# Shaping a nanobody against a bacterial DUF2958 domain-containing protein

Target sequence, possibly one domain of the full protein: MNSITSAALDQLPLSEIERVTFYKRDELTTDLISCEVCAANRDWFFHEEAQGWQLLLNHLAALPGFDADWFAAVSQPPFERSETIAYQRQ

Starting nanobody (VHH): EVQLVESGGGLVQPGRSLTLSCAASGSDSSFTFAGWYRQAPGKQRELVAAIYYNMIYYADSVKGRFTISRDNAKNSIYLQMNSLRPEDTALYYCARQEAYKRSDTYWGQGTQVTVSS

Folding the sequences together gives this model.
């Protein structure tokens, strides 16, 4: 998804979210971060270069128990694949 | 086109302080990511400190001793390094990403920090 709007996020209410995973692709010169949001009816895929990425981060931060330290967890090691689960519904 | 100019490295004794600077020239675009990496001989490069949107990251080894900051008017970031230890010895690089662009991370040539008695 290359553009994230408030209207799109209205279709992804917090109550439907089951899991949020941040991950990096294995790229030589960039540490591009992507986000998979697994919801009750479908999976959503976002990347940090999408317009409105900060709207998504603000939206997800409201999940109870969302890992505020996800960026630290996904950023190491640099330029290598990594992933971290920032939220899992129990 | 963007060029990164790093400065502030040197040879200091343990317990002393240094301030690293990284100025970006040729562009006044805002950054979504600005960070400092370091690499010691024979080790993998590690992320030391970063500003990512409204989040600040520090590696556990420098938390409480190092502070990253940004001066948007000068298009610059800084790394204040206090209570330096011999294990902080490394070549320090800055990097950045511009908002709304798929860009490679730009690296300067690095500035050497050596902490020795």
């Amino acid at each position: 998804m290359n553009s994230i709007t408030s209207a799109a996020l209205d279709q992804l209410p917090l109550s439907e979210i089951e899991r949020v995973t941040f991950y990096k692709r294995d790229e030589l010169t960039t540490d591009l971060i992507s986000c998979e949001v697994c919801a009750a009816n479908r999976d959503w895929f976002f990347h940090e270069e999408a317009q409105g990425w900060q709207l998504l981060l603000n939206h997800l931060a409201a999940l109870p128990g969302f890992d505020a330290d996800w960026f630290a967890a996904v950023s190491q090691p640099p330029f290598e694949r990594s992933e971290t689960i920032a939220y899992q519904r129990q | 086109e963007v060029q990164l100019v790093e400065s502030g490295g040197g040879l200091v004794q343990p317990g002393r302080s240094l301030t690293l600077s990284c100025a970006a020239s040729g562009s006044d675009s805002s950054f979504t990511f600005a960070g400092w990496y370091r690499q010691a001989p024979g080790k993998q490069r590690e992320l030391v400190a970063a500003i990512y949107y409204n989040m600040i990251y520090y590696a556990d080894s420098v938390k409480g001793r190092f502070t990253i900051s940004r001066d948007n008017a000068k298009n610059s970031i800084y790394l204040q390094m206090n209570s330096l230890r011999p294990e902080d010895t490394a070549l320090y690089y800055c990097a950045r990403q511009e908002a709304y662009k798929r860009s490679d991370t730009y690296w300067g040539q690095g500035t050497q920090v050596t902490v020795s008695s």

The site on the target combines helical residues, including W53, W70 and F71, with loops carrying T29, the acidic E48 and E49, and Q76, P78 and F79. The starting binder meets the helical aromatics mainly through CDR2, target E49 and Q51 through CDR3, and target Q76, P78 and F79 through its framework.

Numbering is sequential along each chain and follows no antibody scheme. All structures and binding outcomes here are predicted, not measured. Each variant is built on and compared with the current lead, the best design so far.

## Y57A

Against the target, the Y57A variant is predicted to perform better than the starting design. In CDR2, tyrosine rests against target F71 and A72 and hydrogen-bonds to Q76. Alanine gives up that bond but keeps the packing, and binder A50 now reaches target F71. Less bulk may let CDR2 settle more snugly. Y57A is carried forward.

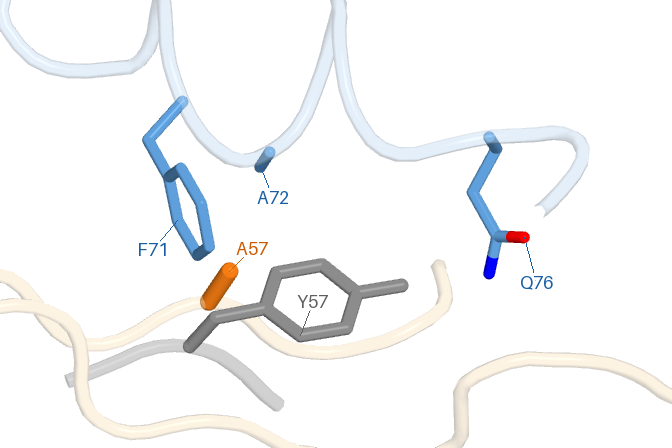
Y57A beside target F71, A72 and Q76, with the old side chain gray, the new one orange and target residues blue. The close-ups each come from a single predicted structure, whose polar contacts are dashed; the discussion ignores those that don't recur across predictions.

## Y100H+S103K

When Y100H+S103K is introduced into the current lead, predicted binding is essentially unchanged. In CDR3, histidine loses the tyrosine's contacts with target E49, A50 and Q51, while position 103 trades packing against target T30 for a glancing contact with E49. A new hydrogen bond from binder Q44 to target E80 may compensate. Neither substitution is kept.

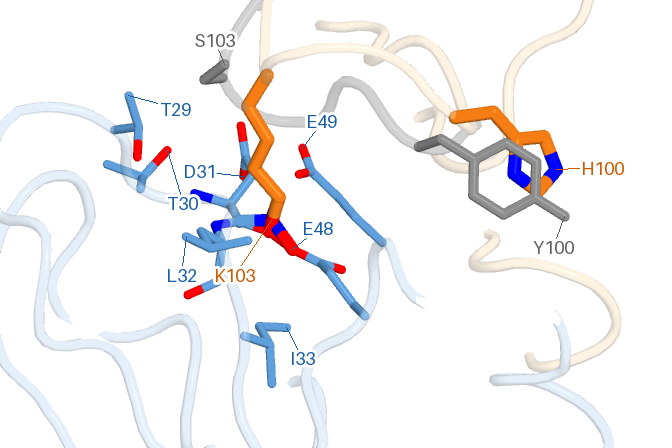
Y100H+S103K with target T29 through I33, E48 and E49.

## Q97K+T105P

The binder bearing Q97K+T105P is predicted to outperform the current lead. Neither original CDR3 residue contacts the target steadily, nor does the proline, but lysine forms a salt bridge with target E48. Binder S103 gains a backbone hydrogen bond to target E49, while binder Y100 and R102 lose some contacts. Charge pairing plausibly helps, though proline could also stiffen the loop. Both are kept.

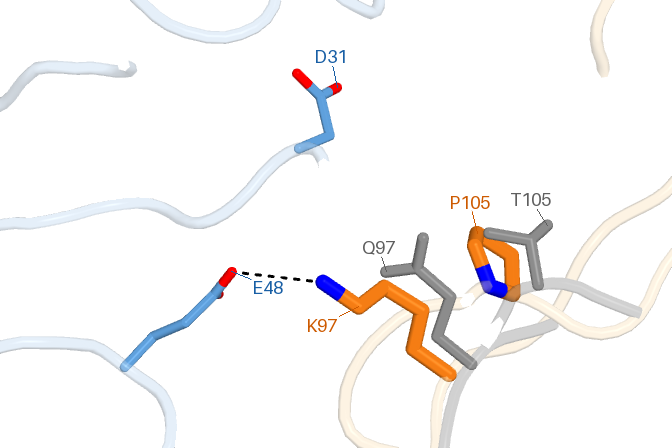
Q97K+T105P with target D31 and E48.

## F31W

The F31W variant is computed to perform on par with the current lead. Neither ring at this CDR1 position makes lasting contact with the target, so the larger surface apparently goes unused. F31 stays.

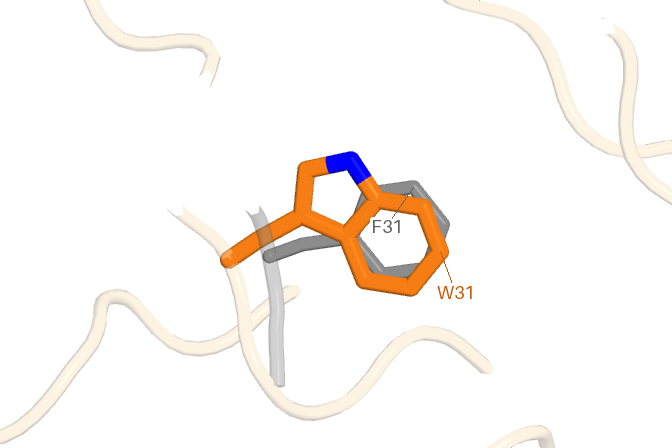
F31W, with no target residue near enough to be drawn.

## A50V

When A50V is introduced, predicted binding is greatly weakened. This CDR2 alanine lies against target F71, and with valine the binder cannot be placed reliably. Two extra methyl groups may crowd the ring, although there is no dependable structure to confirm it. Alanine stays.

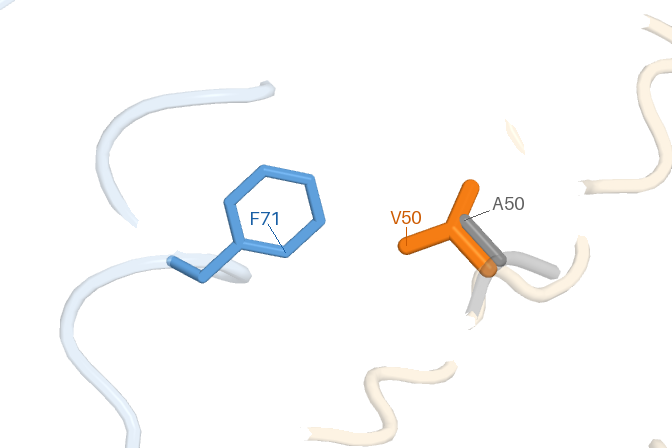
A50V with target F71.

## T32S+S103G

The binder bearing T32S+S103G outperforms the current lead in the predictions. Position 32 in CDR1 makes no steady contact before or after. In CDR3, glycine preserves the backbone hydrogen bond to target E49, which needs no side chain. Binder K97 moves its salt bridge from target E48 to E49, and binder Y100 gains contact with target W53. Glycine's flexibility may allow this adjustment, but its effect is not isolated. Both are carried forward.

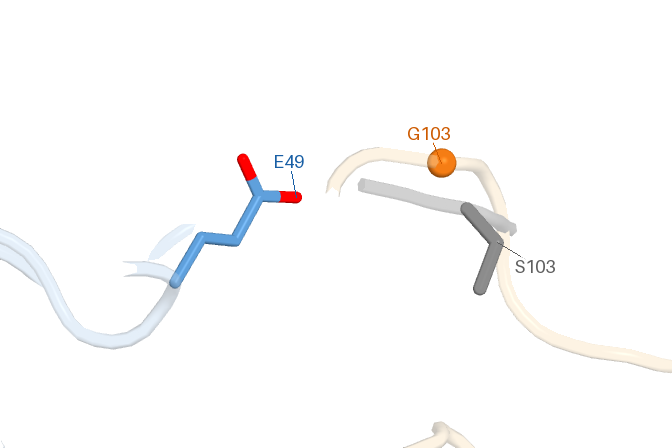
S103G with target E49.

## A34S+M55L+I56T

Against the target, the A34S+M55L+I56T variant is expected to perform better than the current lead. In CDR2, leucine covers target W70 and F71 as methionine does, and T56 newly grazes target F71 and A72. Position 34 in CDR1 remains without steady contact. Leucine offers a less flexible hydrophobic surface, but such similar contacts do not explain the gain. All three are kept.

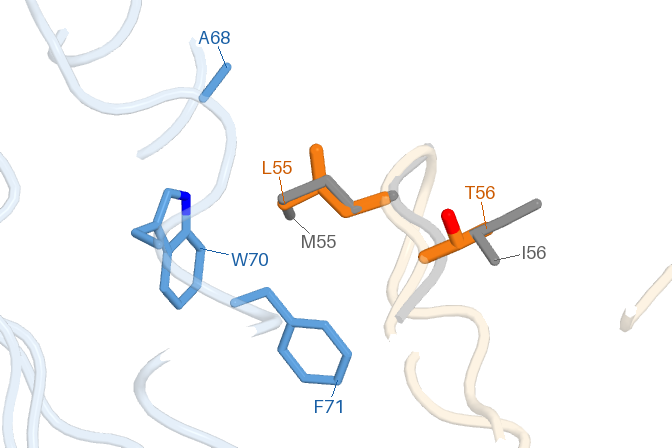
M55L+I56T with target A68, W70 and F71.

## Y100F

When Y100F is introduced, modelled binding is sharply weakened. The CDR3 tyrosine lies against target Q51 and W53, whereas phenylalanine retains only Q51. The hydroxyl may help position the ring, though no hydrogen bond accounts for so large a loss. Y100H was tolerated alongside S103K, but in a lead without the contact to target W53, so the need for tyrosine may depend on the surrounding loop. Y100 stays.

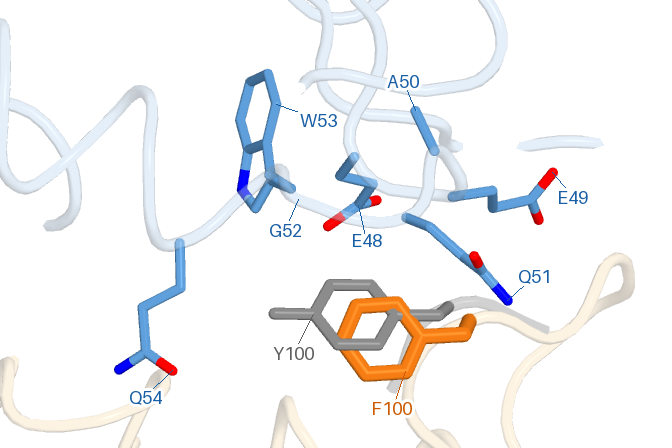
Y100F with target E48 through Q54.

## L55N+D104H

The binder bearing L55N+D104H is predicted to underperform the current lead by a wide margin. Asparagine hydrogen-bonds to the backbone of target A68 but abandons W70 and F71. In CDR3, histidine replaces the aspartate's hydrogen bond to target T29 with one to that residue's backbone, and also leans on T29 and T30. Uncovering the aromatic pair is a plausible cost, though D104H may contribute. Both are dropped.

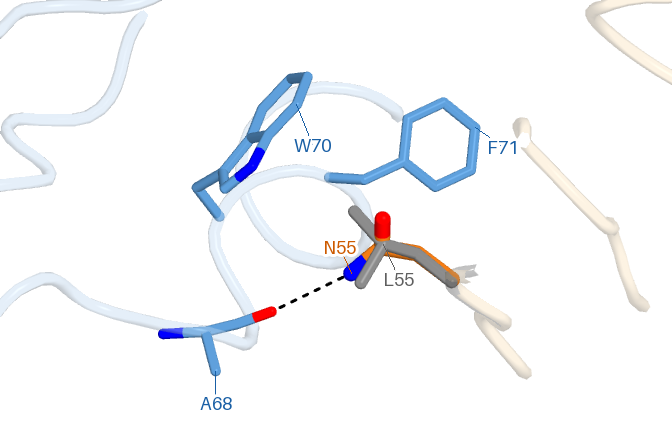
L55N with target A68, W70 and F71.

## Y100T+K101N+G103K

The Y100T+K101N+G103K variant is computed to perform far worse than the current lead. Threonine loses the ring's contacts with target Q51 and W53, and K103 lacks the backbone bond to target E49. Position 101 only brushes E49 either way, while binder K97 stops packing against it. CDR3 seems to loosen at several points, with no single substitution identifiable as the cause. None is kept.

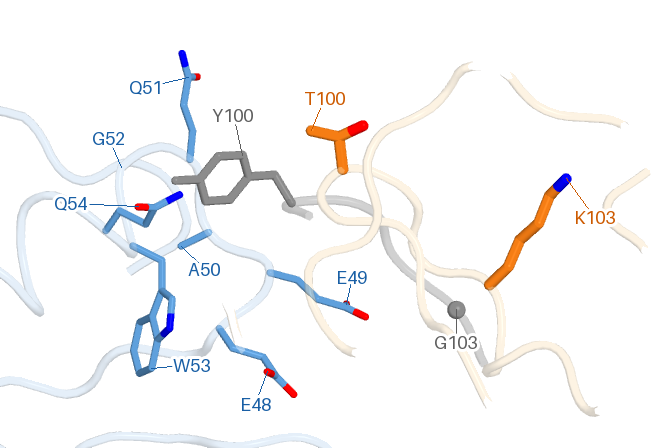
Y100T+G103K with target E48 through Q54.

## Y52W

When Y52W is introduced, predicted binding is much weaker, and no reliable binding arrangement emerges. This CDR2 tyrosine nestles among target I33, W70 and F71 while hydrogen-bonding to E48 and W53. Tryptophan is larger and lacks the hydroxyl, so it probably matches neither the space nor the polar partners. Y52 stays.

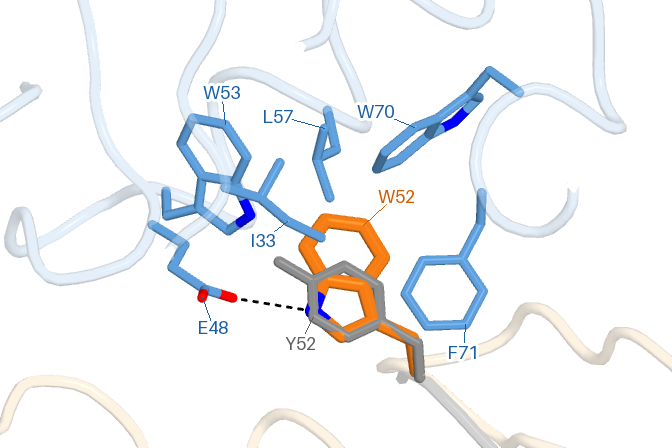
Y52W with target I33, E48, W53, L57, W70 and F71.

## R102H

The binder bearing R102H is expected to perform like the current lead. Both CDR3 side chains rest against target E49, and histidine adds a hydrogen bond to it. That bond may offset the loss of arginine's positive charge near an acidic loop. R102 is retained.

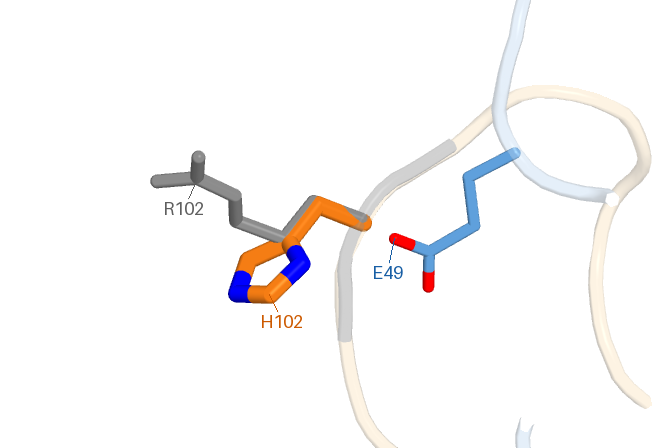
R102H with target E49.

## L55M+A57V

Against the target, the L55M+A57V variant is predicted to perform far worse than the current lead. Both CDR2 positions keep their target partners, W70 and F71 for 55 and F71 and A72 for 57. Elsewhere, however, binder A50 leaves target F71, and framework L47 loses its backbone bond to target Q76 and its contact with P78. Since methionine served in earlier leads, the branched valine may be nudging the binder away, though it is not tested alone. Neither is kept.

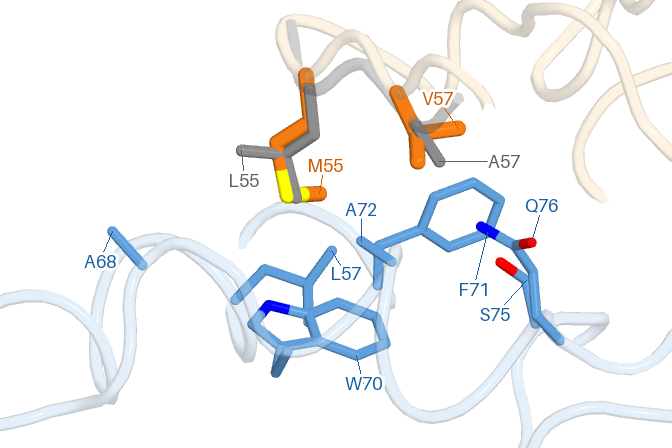
L55M+A57V with target residues including W70, F71, A72 and Q76.

## Y52V+K101H

When Y52V+K101H is introduced, computed binding falls steeply and the binder's placement becomes uncertain. K101 in CDR3 only skims target E49, whereas Y52 in CDR2 supplies both aromatic packing and hydrogen bonds that valine cannot reproduce. Together with Y52W, this suggests a specific need for tyrosine, although K101H may share the blame. Both are dropped.

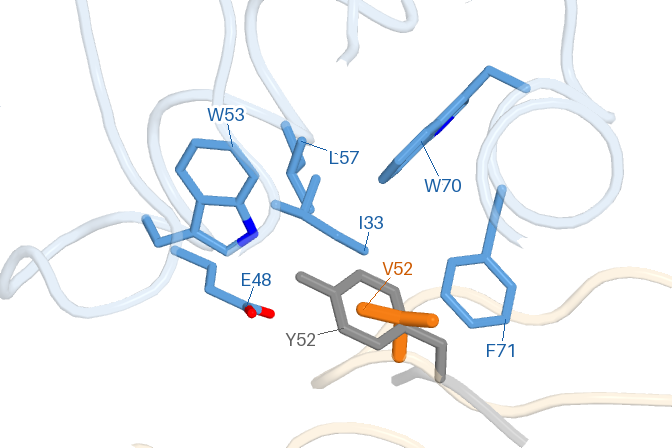
Y52V with target I33, E48, W53, L57, W70 and F71.

## A57W+P105T

The binder bearing A57W+P105T is predicted to fall far short of the current lead. Tryptophan in CDR2 reaches target D69 as well as F71 and A72. In CDR3, where proline grazes target T30, threonine hydrogen-bonds to target D31 and contacts F79.

The whole binder shifts. Its F33 gains target S75 and its K97 gains target D31, but binder Y37, L47 and A50 lose target F79, P78 and F71, respectively. The new contacts apparently do not repay the loss of the original fit. Neither substitution is kept.

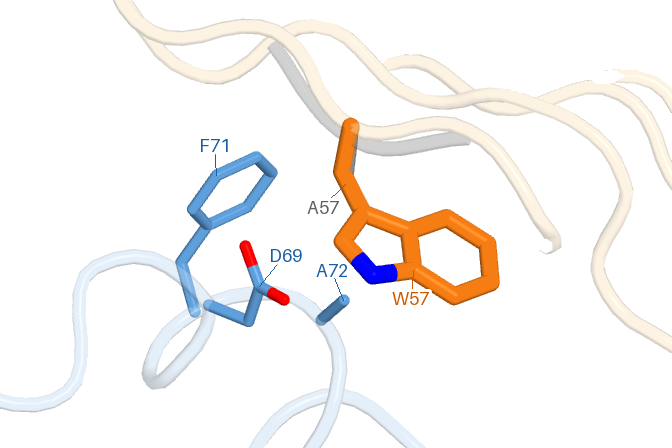
A57W with target D69, F71 and A72, the old binder superimposed on the new pose.

## Y53W+L55H

The Y53W+L55H variant is expected to perform worse than the current lead. In CDR2, either ring at binder position 53 meets target W53, Q54 and L57. Histidine keeps leucine's contacts with target W70 and F71 and adds hydrogen bonds to W70 and the A68 backbone. The contacts alone do not explain the decline, although burying a polar ring may cost more than its bonds return. Both are dropped.

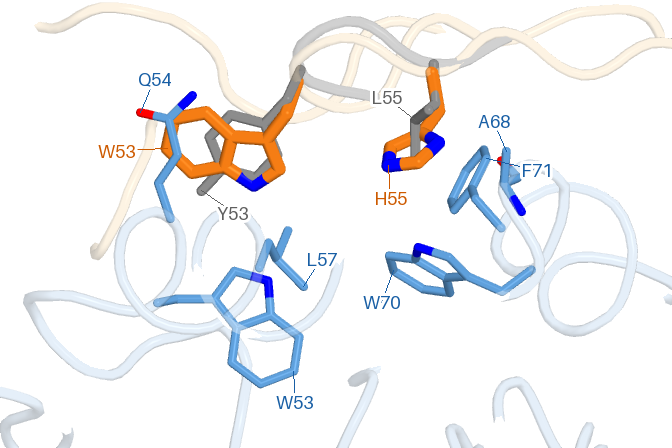
Y53W+L55H with target W53, Q54, L57, A68, W70 and F71.

## The resulting design

The best design overall carries T32S+A34S+M55L+I56T+Y57A+Q97K+S103G+T105P. It is predicted to bind far better than the start, and its interface is modelled with confidence.

Final sequence: EVQLVESGGGLVQPGRSLTLSCAASGSDSSFSFSGWYRQAPGKQRELVAAIYYNLTAYADSVKGRFTISRDNAKNSIYLQMNSLRPEDTALYYCARKEAYKRGDPYWGQGTQVTVSS

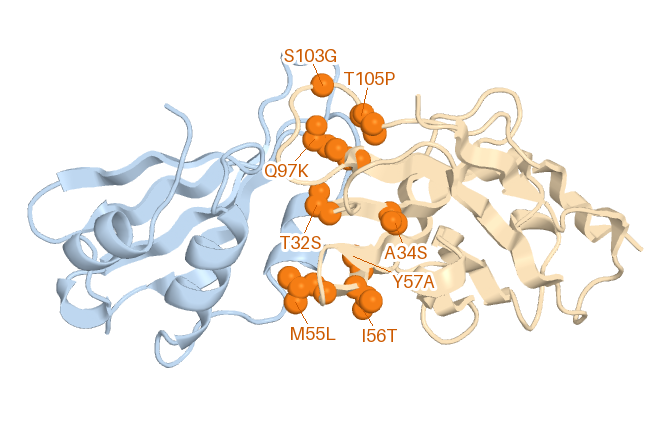
The final complex, with the target pale blue, the binder pale orange and side chains that differ from the start as orange spheres.

## What this target wants from a binder

Around target W70 and F71, the predictions favor a closely fitted CDR2: tyrosine at 52 for both packing and hydrogen bonding, a hydrophobic residue such as leucine at 55, and small alanines at 50 and 57. Binder Y53 and F33 add aromatic contacts, and framework Y37, L47 and W107 hold the target stretch from S75 to F79, though none of these is varied alone.

Along target E49 to W53, they favor a CDR3 with lysine at 97 for the salt bridge, tyrosine at 100 for packing and glycine at 103 with its backbone bond, while binder D104 reaches target T29. The preferences at 55, 97 and 103 rest on combined substitutions and are less certain. Binder position 102 tolerates histidine, and 31 tolerates tryptophan.

The predictions argue against enlarging binder positions 50 or 57, making 55 polar, or replacing Y52 or, in the final loop, Y100. An added hydrogen bond is no assurance of better predicted binding, especially when existing packing is lost.